# Designing a minibinder for a ketosteroid isomerase-like protein

The target is a ketosteroid isomerase-like protein from Pseudonocardiaceae. Its binding site is a face of β-sheet, with hydrophobic side chains in the middle and charged ones around the rim, together with nearby loops and the C-terminal tail.

Target sequence: MERIGHVGLRTDIRDENTRPLSTFELVQSLLARLGAQDAEGLTRLFAPQVEWRATDPTSSRWRCGVRTRREIESFFLATFSALGLEGLTVRRLLVDGEDAVVLGTARWRTVATTAVHEADFVLSVSVHRGVVDEYWLMQETVDPPSGSEPVRMR

The starting binder has 92 residues, folded into a helix and four strands.

Starting sequence: MRVSDEELEELLREAARQFRKYLKRRGIEVESLKSKPKVFRDPEELIILIEYEVTLPDGTIQYWAVAVEVRRDDDDLELYILMIALYRERRR

Modelled complex:
Amino acid sequence: MERIGHVGLRTDIRDENTRPLSTFELVQSLLARLGAQDAEGLTRLFAPQVEWRATDPTSSRWRCGVRTRREIESFFLATFSALGLEGLTVRRLLVDGEDAVVLGTARWRTVATTAVHEADFVLSVSVHRGVVDEYWLMQETVDPPSGSEPVRMR
Amino acid sequence: MRVSDEELEELLREAARQFRKYLKRRGIEVESLKSKPKVFRDPEELIILIEYEVTLPDGTIQYWAVAVEVRRDDDDLELYILMIALYRERRR
Repeated sequence: MERIGHVGLRTDIRDENTRPLSTFELVQSLLARLGAQDAEGLTRLFAPQVEWRATDPTSSRWRCGVRTRREIESFFLATFSALGLEGLTVRRLLVDGEDAVVLGTARWRTVATTAVHEADFVLSVSVHRGVVDEYWLMQETVDPPSGSEPVRMR
Repeated sequence: MRVSDEELEELLREAARQFRKYLKRRGIEVESLKSKPKVFRDPEELIILIEYEVTLPDGTIQYWAVAVEVRRDDDDLELYILMIALYRERRR
């Protein structure tokens, strides 16, 4: 087989149609859809049942528990109707096998009051079979961490 | 980044020490403390997410999340507390 005239064809080295998204790809899609406030698109990234944990000081309904896709969609629809996400900064994204952690800052505006709020967050997800099945959102709800200086050990 | 099991145990003990200092500064008296860590590794660092279950003397149970970044500088490990958040509280 001669391939001299075919040097630009590379779609066949990536099997776009037959593999699950990697953990990294799923997290990138999750973050992109959060930034676009795309509740329906977000929901499609989740498993039918998800272990859900959120540190939301204003809503205890979503602290812990198993959630269905419909409940997750309802959560995002309600969130985006109450809060406008004006900025989402990702400072770190680490992927370790099927797990990922995102460190970042979100700026949002309360729709009813127009008040702007900025909070640091940590998001941890687990991915199996190409979908997110664990979601743990931690948002800053107390004073900043003590000690901006590292603790040196040894 | 690679750490031995012994180094990880030391990191978890130090994280707990720092968290206890934080609670003390906030005037929170601790009757008992339980932890459940989850570790994320890349070549340059570790991130450790720790759930602390804090039992107060009055029976209140608080659930805190602590995010920690660890880097290696020469022979030393450096531990940074990235975030401390109370995310759940319940009464017995």

All structures and binding outcomes here are computed, and none has been measured. Each variant is built on and compared with the parent, the best design up to that point. Mutations always refer to the binder.

## 1. R41K

Binder R41, on strand 1, hydrogen-bonds through its backbone to target D96. What happens when lysine replaces it?

The variant is about as good a predicted binder as the parent, which stays. K41 makes the same bond and keeps the positive charge, so little appears to change.

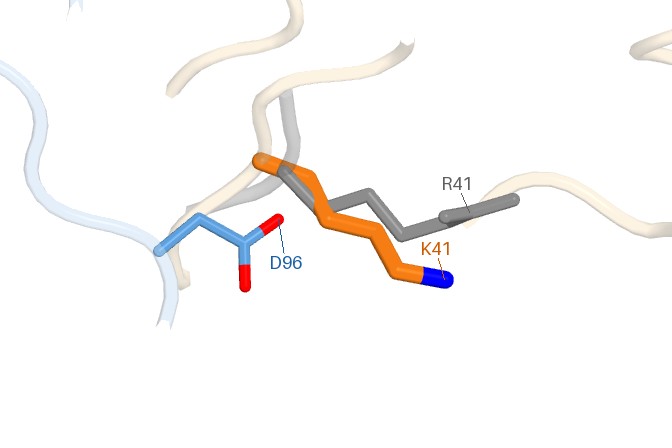
R41K beside target D96, with the old side chain in gray, the new one in orange and target residues in blue. Dashes in these pictures mark polar contacts in a single prediction; only those that persist from model to model count as bonds in the text.

## 2. L49P + L77N + E89I

Binder L49, on strand 2, rests against target V122 and M138. On strand 4, L77 pairs backbone to backbone with target M153, while E89 has no lasting partner. How does replacing all three turn out?

The result is a much poorer predicted binder, with no reliable placement on the target. Proline lacks the amide hydrogen used in strand pairing, and asparagine is a weaker strand former than leucine. Either might contribute, but their effects cannot be separated.

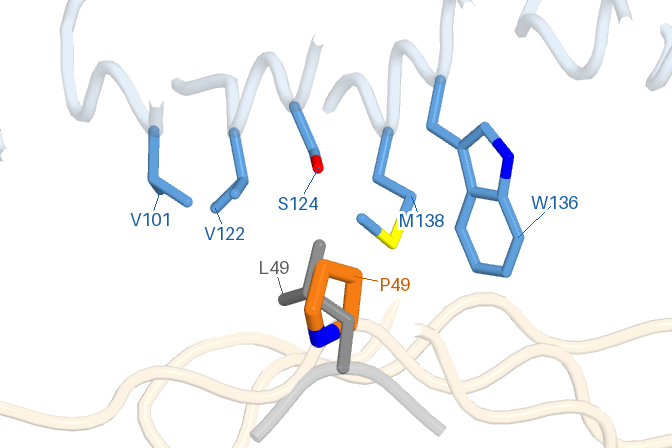
L49P with target V101, V122, S124, W136 and M138.

## 3. L49P + E51A + D75K + L86K

Besides L49, this variant changes binder E51, which forms a salt bridge with target R53 and lies against W136. D75 grazes target R154, and L86 has no regular contact. How does this combination compare?

It is a poorer predicted binder. P49 only brushes target S124 and W136, and A51 keeps W136 but loses the salt bridge. K75 has no stable partner, and K86 skims target W62. Binder R41 also loses its bond to D96. Thinner central packing and lost polar contacts may together explain the decline.

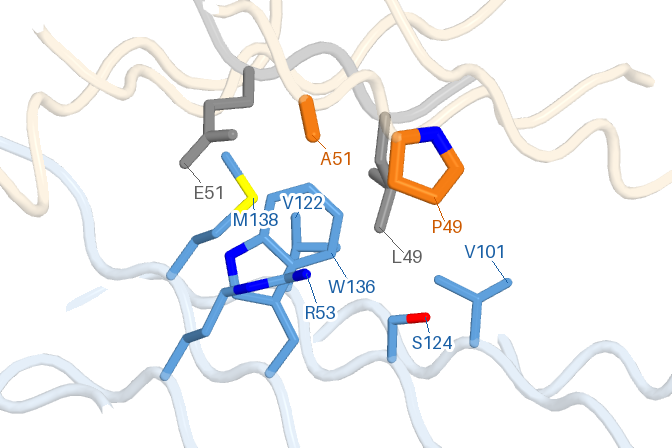
L49P and E51A with target R53, V101, V122, S124, W136 and M138.

## 4. R41L

Binder R41 meets target D96 through its backbone. What does leucine do in its place?

Leucine gives a poorer predicted binder. The backbone bond survives, so the contacts do not explain the loss. Since lysine is tolerated, a positive charge may help near the acidic D96, or an exposed position may simply suit a polar side chain.

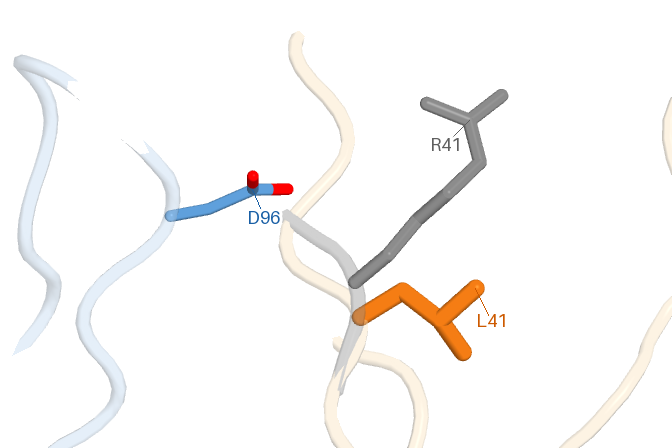
R41L beside target D96.

## 5. K38Y + R41N + I81M + R88I

Binder K38 forms a salt bridge with target D99 and a hydrogen bond with S126. R41 bonds to target D96, I81 leans on P145, and R88 grazes C64. What follows from changing these together?

This variant is a far poorer predicted binder. Y38 trades its polar partners for target W136, and N41 hardly reaches D96. M81 retains P145, and I88 settles against C64. Removing positive charge and hydrogen bonds along the acidic rim plausibly outweighs the added packing, though no single mutation can be blamed.

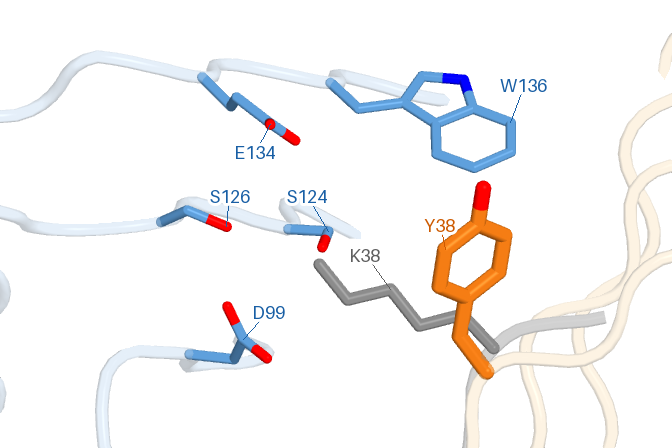
K38Y with target D99, S124, S126, E134 and W136.

## 6. R26P + L49Y + L79I

Binder R26 sits in the helix without a steady target partner. L49 contacts target V122 and M138, and the backbone of L79 pairs with V151. What is the effect of this set?

A much poorer predicted binder results, and its position on the target is uncertain. Proline may disrupt the helix, or tyrosine may crowd the central patch, but there are no dependable contacts to test either idea.

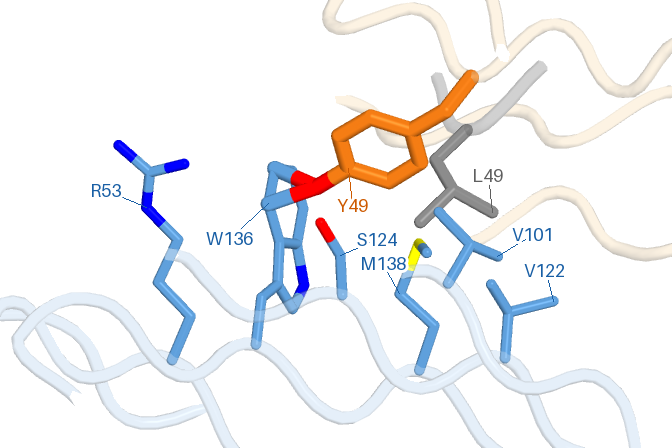
L49Y with target R53, V101, V122, S124, W136 and M138.

## 7. I81V + M83K + L86K

On strand 4, binder I81 touches target P145, M83 lies across D120, F121, V122 and M138, and L86 has no consistent partner. How does the design fare with a valine and two lysines?

It is a far poorer predicted binder, lacking a convincing docked arrangement. Burying a charge at position 83 beside hydrophobic target residues is one possible cause, although the other mutations could contribute.

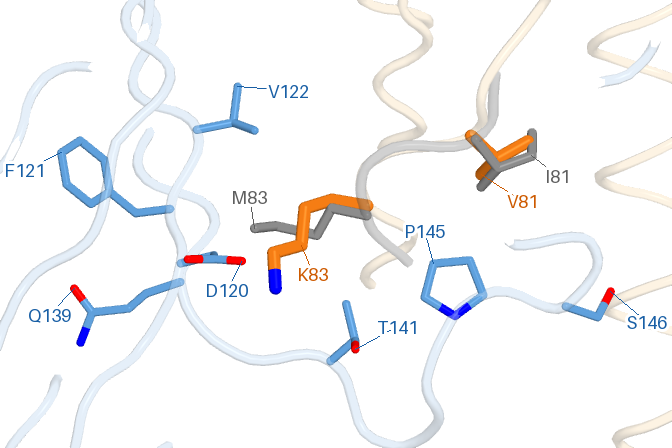
M83K and I81V with target D120, F121, V122, Q139, T141, P145 and S146.

## 8. K38R + M83E + L86P

Binder K38 engages target D99 and S126, M83 covers the patch around V122 and M138, and L86 lacks a steady contact. What do arginine, glutamate and proline bring?

They make a poorer predicted binder. R38 forms salt bridges with target D99 and E134, and P86 meets W62. E83 stays against V122 and M138 and bonds to the E140 backbone, but binder R41 loses D96 and L49 loses V122. The cost of stripping water from glutamate, or of putting proline in a strand, may exceed the value of the new bonds.

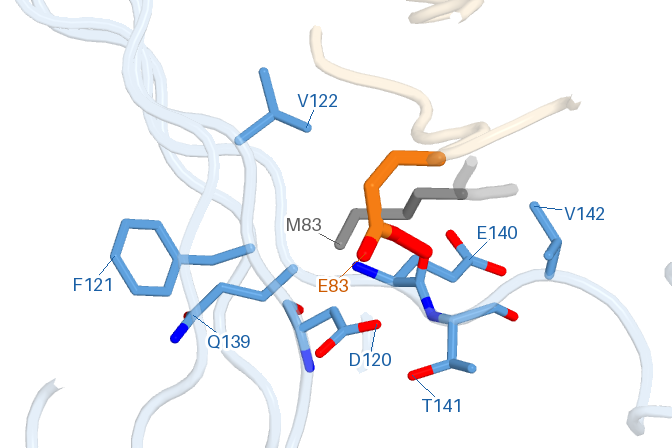
M83E with target D120, F121, V122, Q139, E140, T141 and V142.

## 9. K38L + D42S + A85S + L86V

Binder K38 has polar contacts with target D99 and S126, D42 touches L94, A85 just reaches V142, and L86 has no fixed partner. Where do these mutations leave the design?

The variant is a comparable predicted binder, and the parent is kept. L38 loses its contacts, while S42 retains L94. S85 meets target W62 and hydrogen-bonds to T141 and the Q139 backbone, and the backbone of V86 bonds to W62 and T141. These gains may offset the loss at position 38, or that salt bridge may matter little.

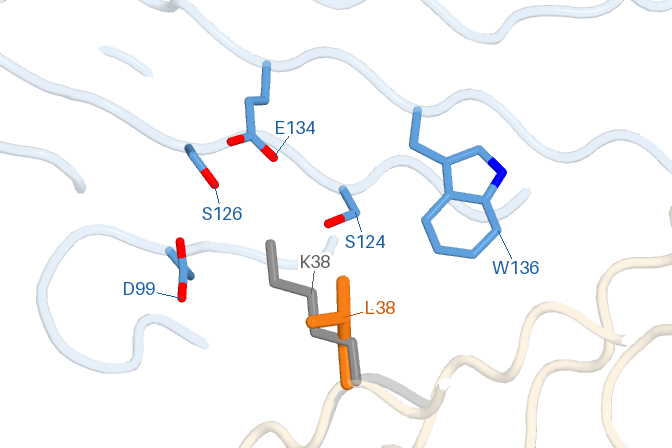
K38L with target D99, S124, S126, E134 and W136.

## 10. L11M + L49Q + A67Q + E89A

Binder L11 rests on target M153, and L49 on V122 and M138. A67, on strand 3, brushes V122, while E89 makes no lasting contact. What comes of these substitutions?

The design becomes a much poorer predicted binder, and no trustworthy complex emerges. The glutamines would put polar amides over the hydrophobic center, perhaps without hydrogen-bond partners, but this remains an inference from a combined change.

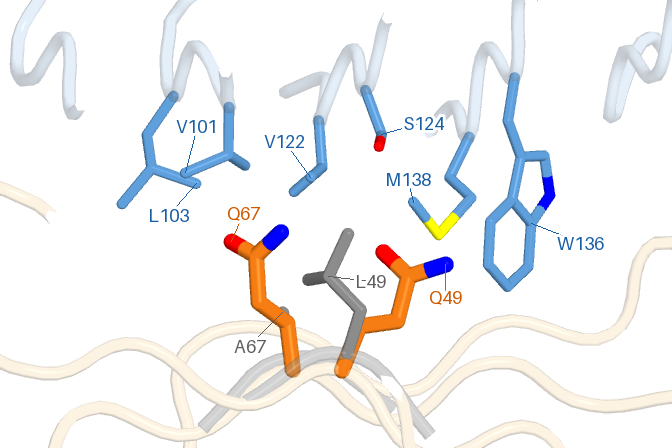
L49Q and A67Q, with the variant overlaid on the parent's pose, beside target V101, L103, V122, S124, W136 and M138.

## 11. A85Q

Binder A85 makes only glancing contact with target V142. How does a longer, polar side chain fare?

A85Q is a better predicted binder and becomes the parent. Q85 lies against target W62 and hydrogen-bonds to the Q139 backbone. Binder A67 now nestles against V122 and M138, although I81 loses P145. Glutamine probably helps by filling space while finding a partner for its polar group. Serine reaches the same backbone in variant 9, where other mutations obscure its effect.

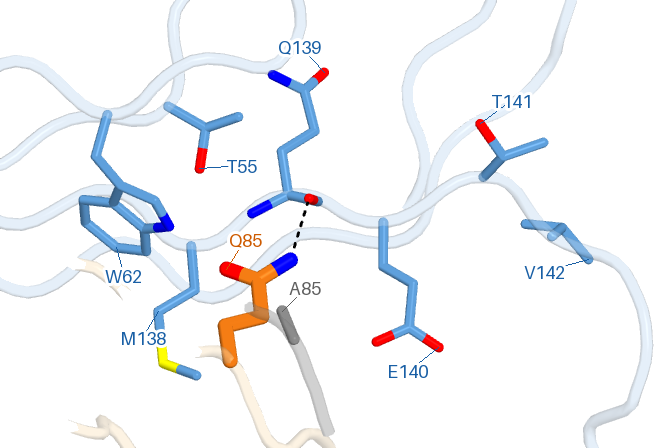
A85Q with target T55, W62, M138, Q139, E140, T141 and V142.

## 12. L49P

In the new parent, binder L49 contacts target V122 and W136. What does proline do on its own?

Alone, it yields a poorer predicted binder. P49 merely grazes target S124, W136 and M138. Binder F40 and I47 gain contacts, but R41 loses D96 and A67 loses M138. With these neighbors, the short ring seems unable to replace leucine's packing.

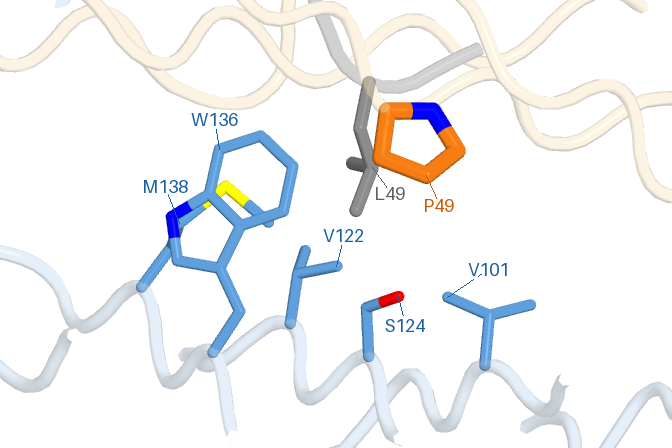
L49P with target V101, V122, S124, W136 and M138.

## 13. F40I + L49P + T60F + R88G

Binder F40 lies over target D99, A100 and V101, and L49 over V122 and W136. Neither T60 nor R88 has a steady partner. How does proline fare in this company?

This combination is a better predicted binder, and all four mutations pass into the new parent. I40 fits against target L94 and V101, and P49 now sits firmly on W136 and M138. Binder K38 gives up a salt bridge with E134 but bonds to S124 and the V125 backbone. F60 and G88 make no regular target contact.

The accompanying mutations more than make up for proline's earlier cost. The smaller I40 may let the sheets settle closer, but no variant isolates it.

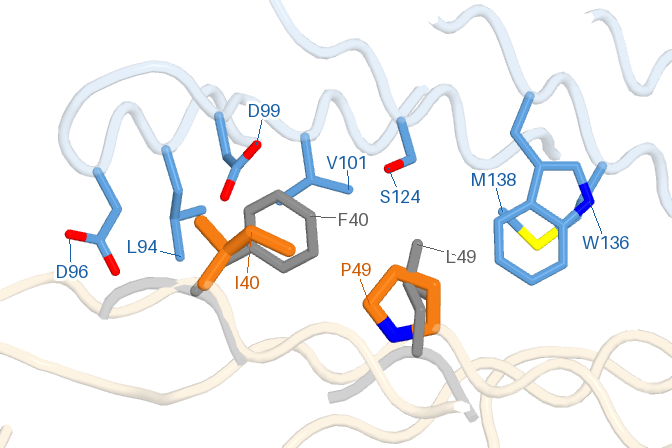
F40I and L49P with target L94, D96, D99, V101, S124, W136 and M138.

## 14. A65R

Binder A65, on strand 3, faces target W136 and M138. What happens with arginine there?

A65R is a poorer predicted binder. R65 retains both contacts and adds a hydrogen bond to target S124, while binder I47 loses L103 and K38 loses the V125 backbone. A large, charged side chain probably fits this hydrophobic spot badly, despite the added bond.

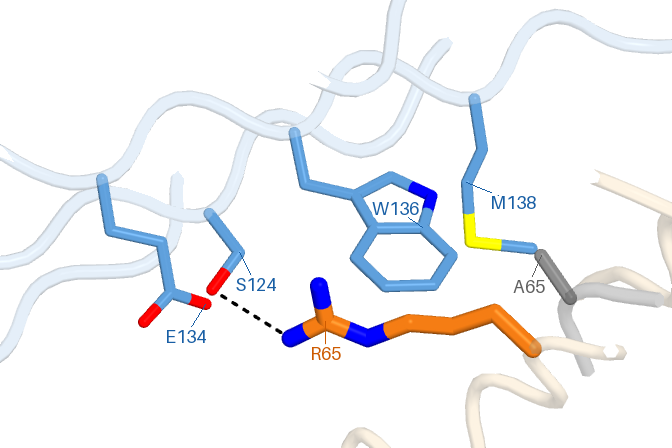
A65R with target S124, E134, W136 and M138.

## 15. A65G + E78L + M83A

Binder A65 touches target W136 and M138, and E78 forms a salt bridge with R152. M83 spreads over target F121, V122 and M138 through E140. What is the result of exchanging them?

The variant is a better predicted binder and replaces the parent. G65 has only faint contact with W136 and M138, and A83 keeps just M138. L78 gives up the salt bridge but lies along target P150 and R152. Binder A67 regains M138, L82 reaches V122, and K38 recovers E134. Smaller central residues may allow a closer fit, though the gain could also come from L78.

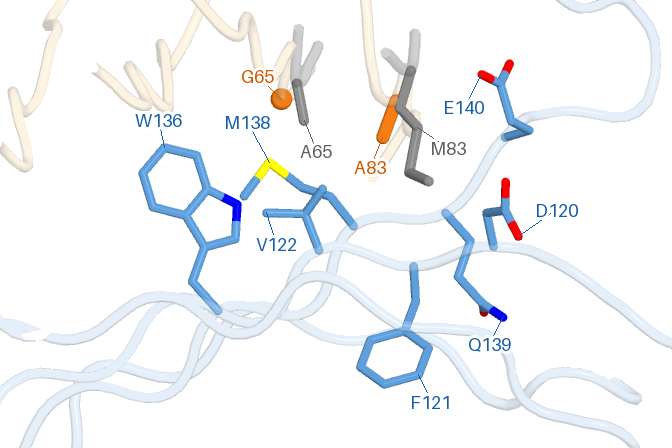
M83A and A65G with target D120, F121, V122, W136, M138, Q139 and E140.

## The final design

Variant 15 is the best overall and a far better predicted binder than the start, with a confidently modelled interface. It carries F40I + L49P + T60F + A65G + E78L + M83A + A85Q + R88G.

Final sequence: MRVSDEELEELLREAARQFRKYLKRRGIEVESLKSKPKVIRDPEELIIPIEYEVTLPDGFIQYWGVAVEVRRDDDDLLLYILAIQLYGERRR

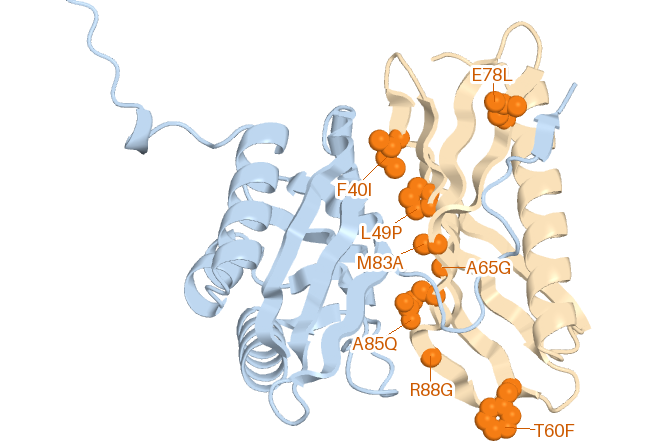
The final complex, with the target in pale blue, the binder in pale orange and side chains that differ from the start as orange spheres.

## What this target wants

The predictions favor a compact, nonpolar center. Binder I40, I47 and L82 cover target L94, V101, L103 and V122, while the small P49, G65, A67 and A83 face the patch around W136 and M138. Several of these arrive in combination, so their individual value is uncertain.

At the edges, the predictions favor glutamine at binder position 85, bonded to the target's Q139 backbone, and arginine or lysine at 41, near D96. The final model also places binder K38 by target D99 and E134, and acidic residues opposite the target's arginines: E45 by R92, E51 by R53, and D73 and D76 by R152. Binder L77 and L79 pair their backbones with the target's tail at M153 and V151, with L78 packed alongside.

The predictions disfavor arginine at binder position 65, leucine at 41, and proline at 49 without accompanying changes. On weaker evidence from combined mutations, they also argue against charge at 83, glutamine at 49 and 67, and tyrosine at 49.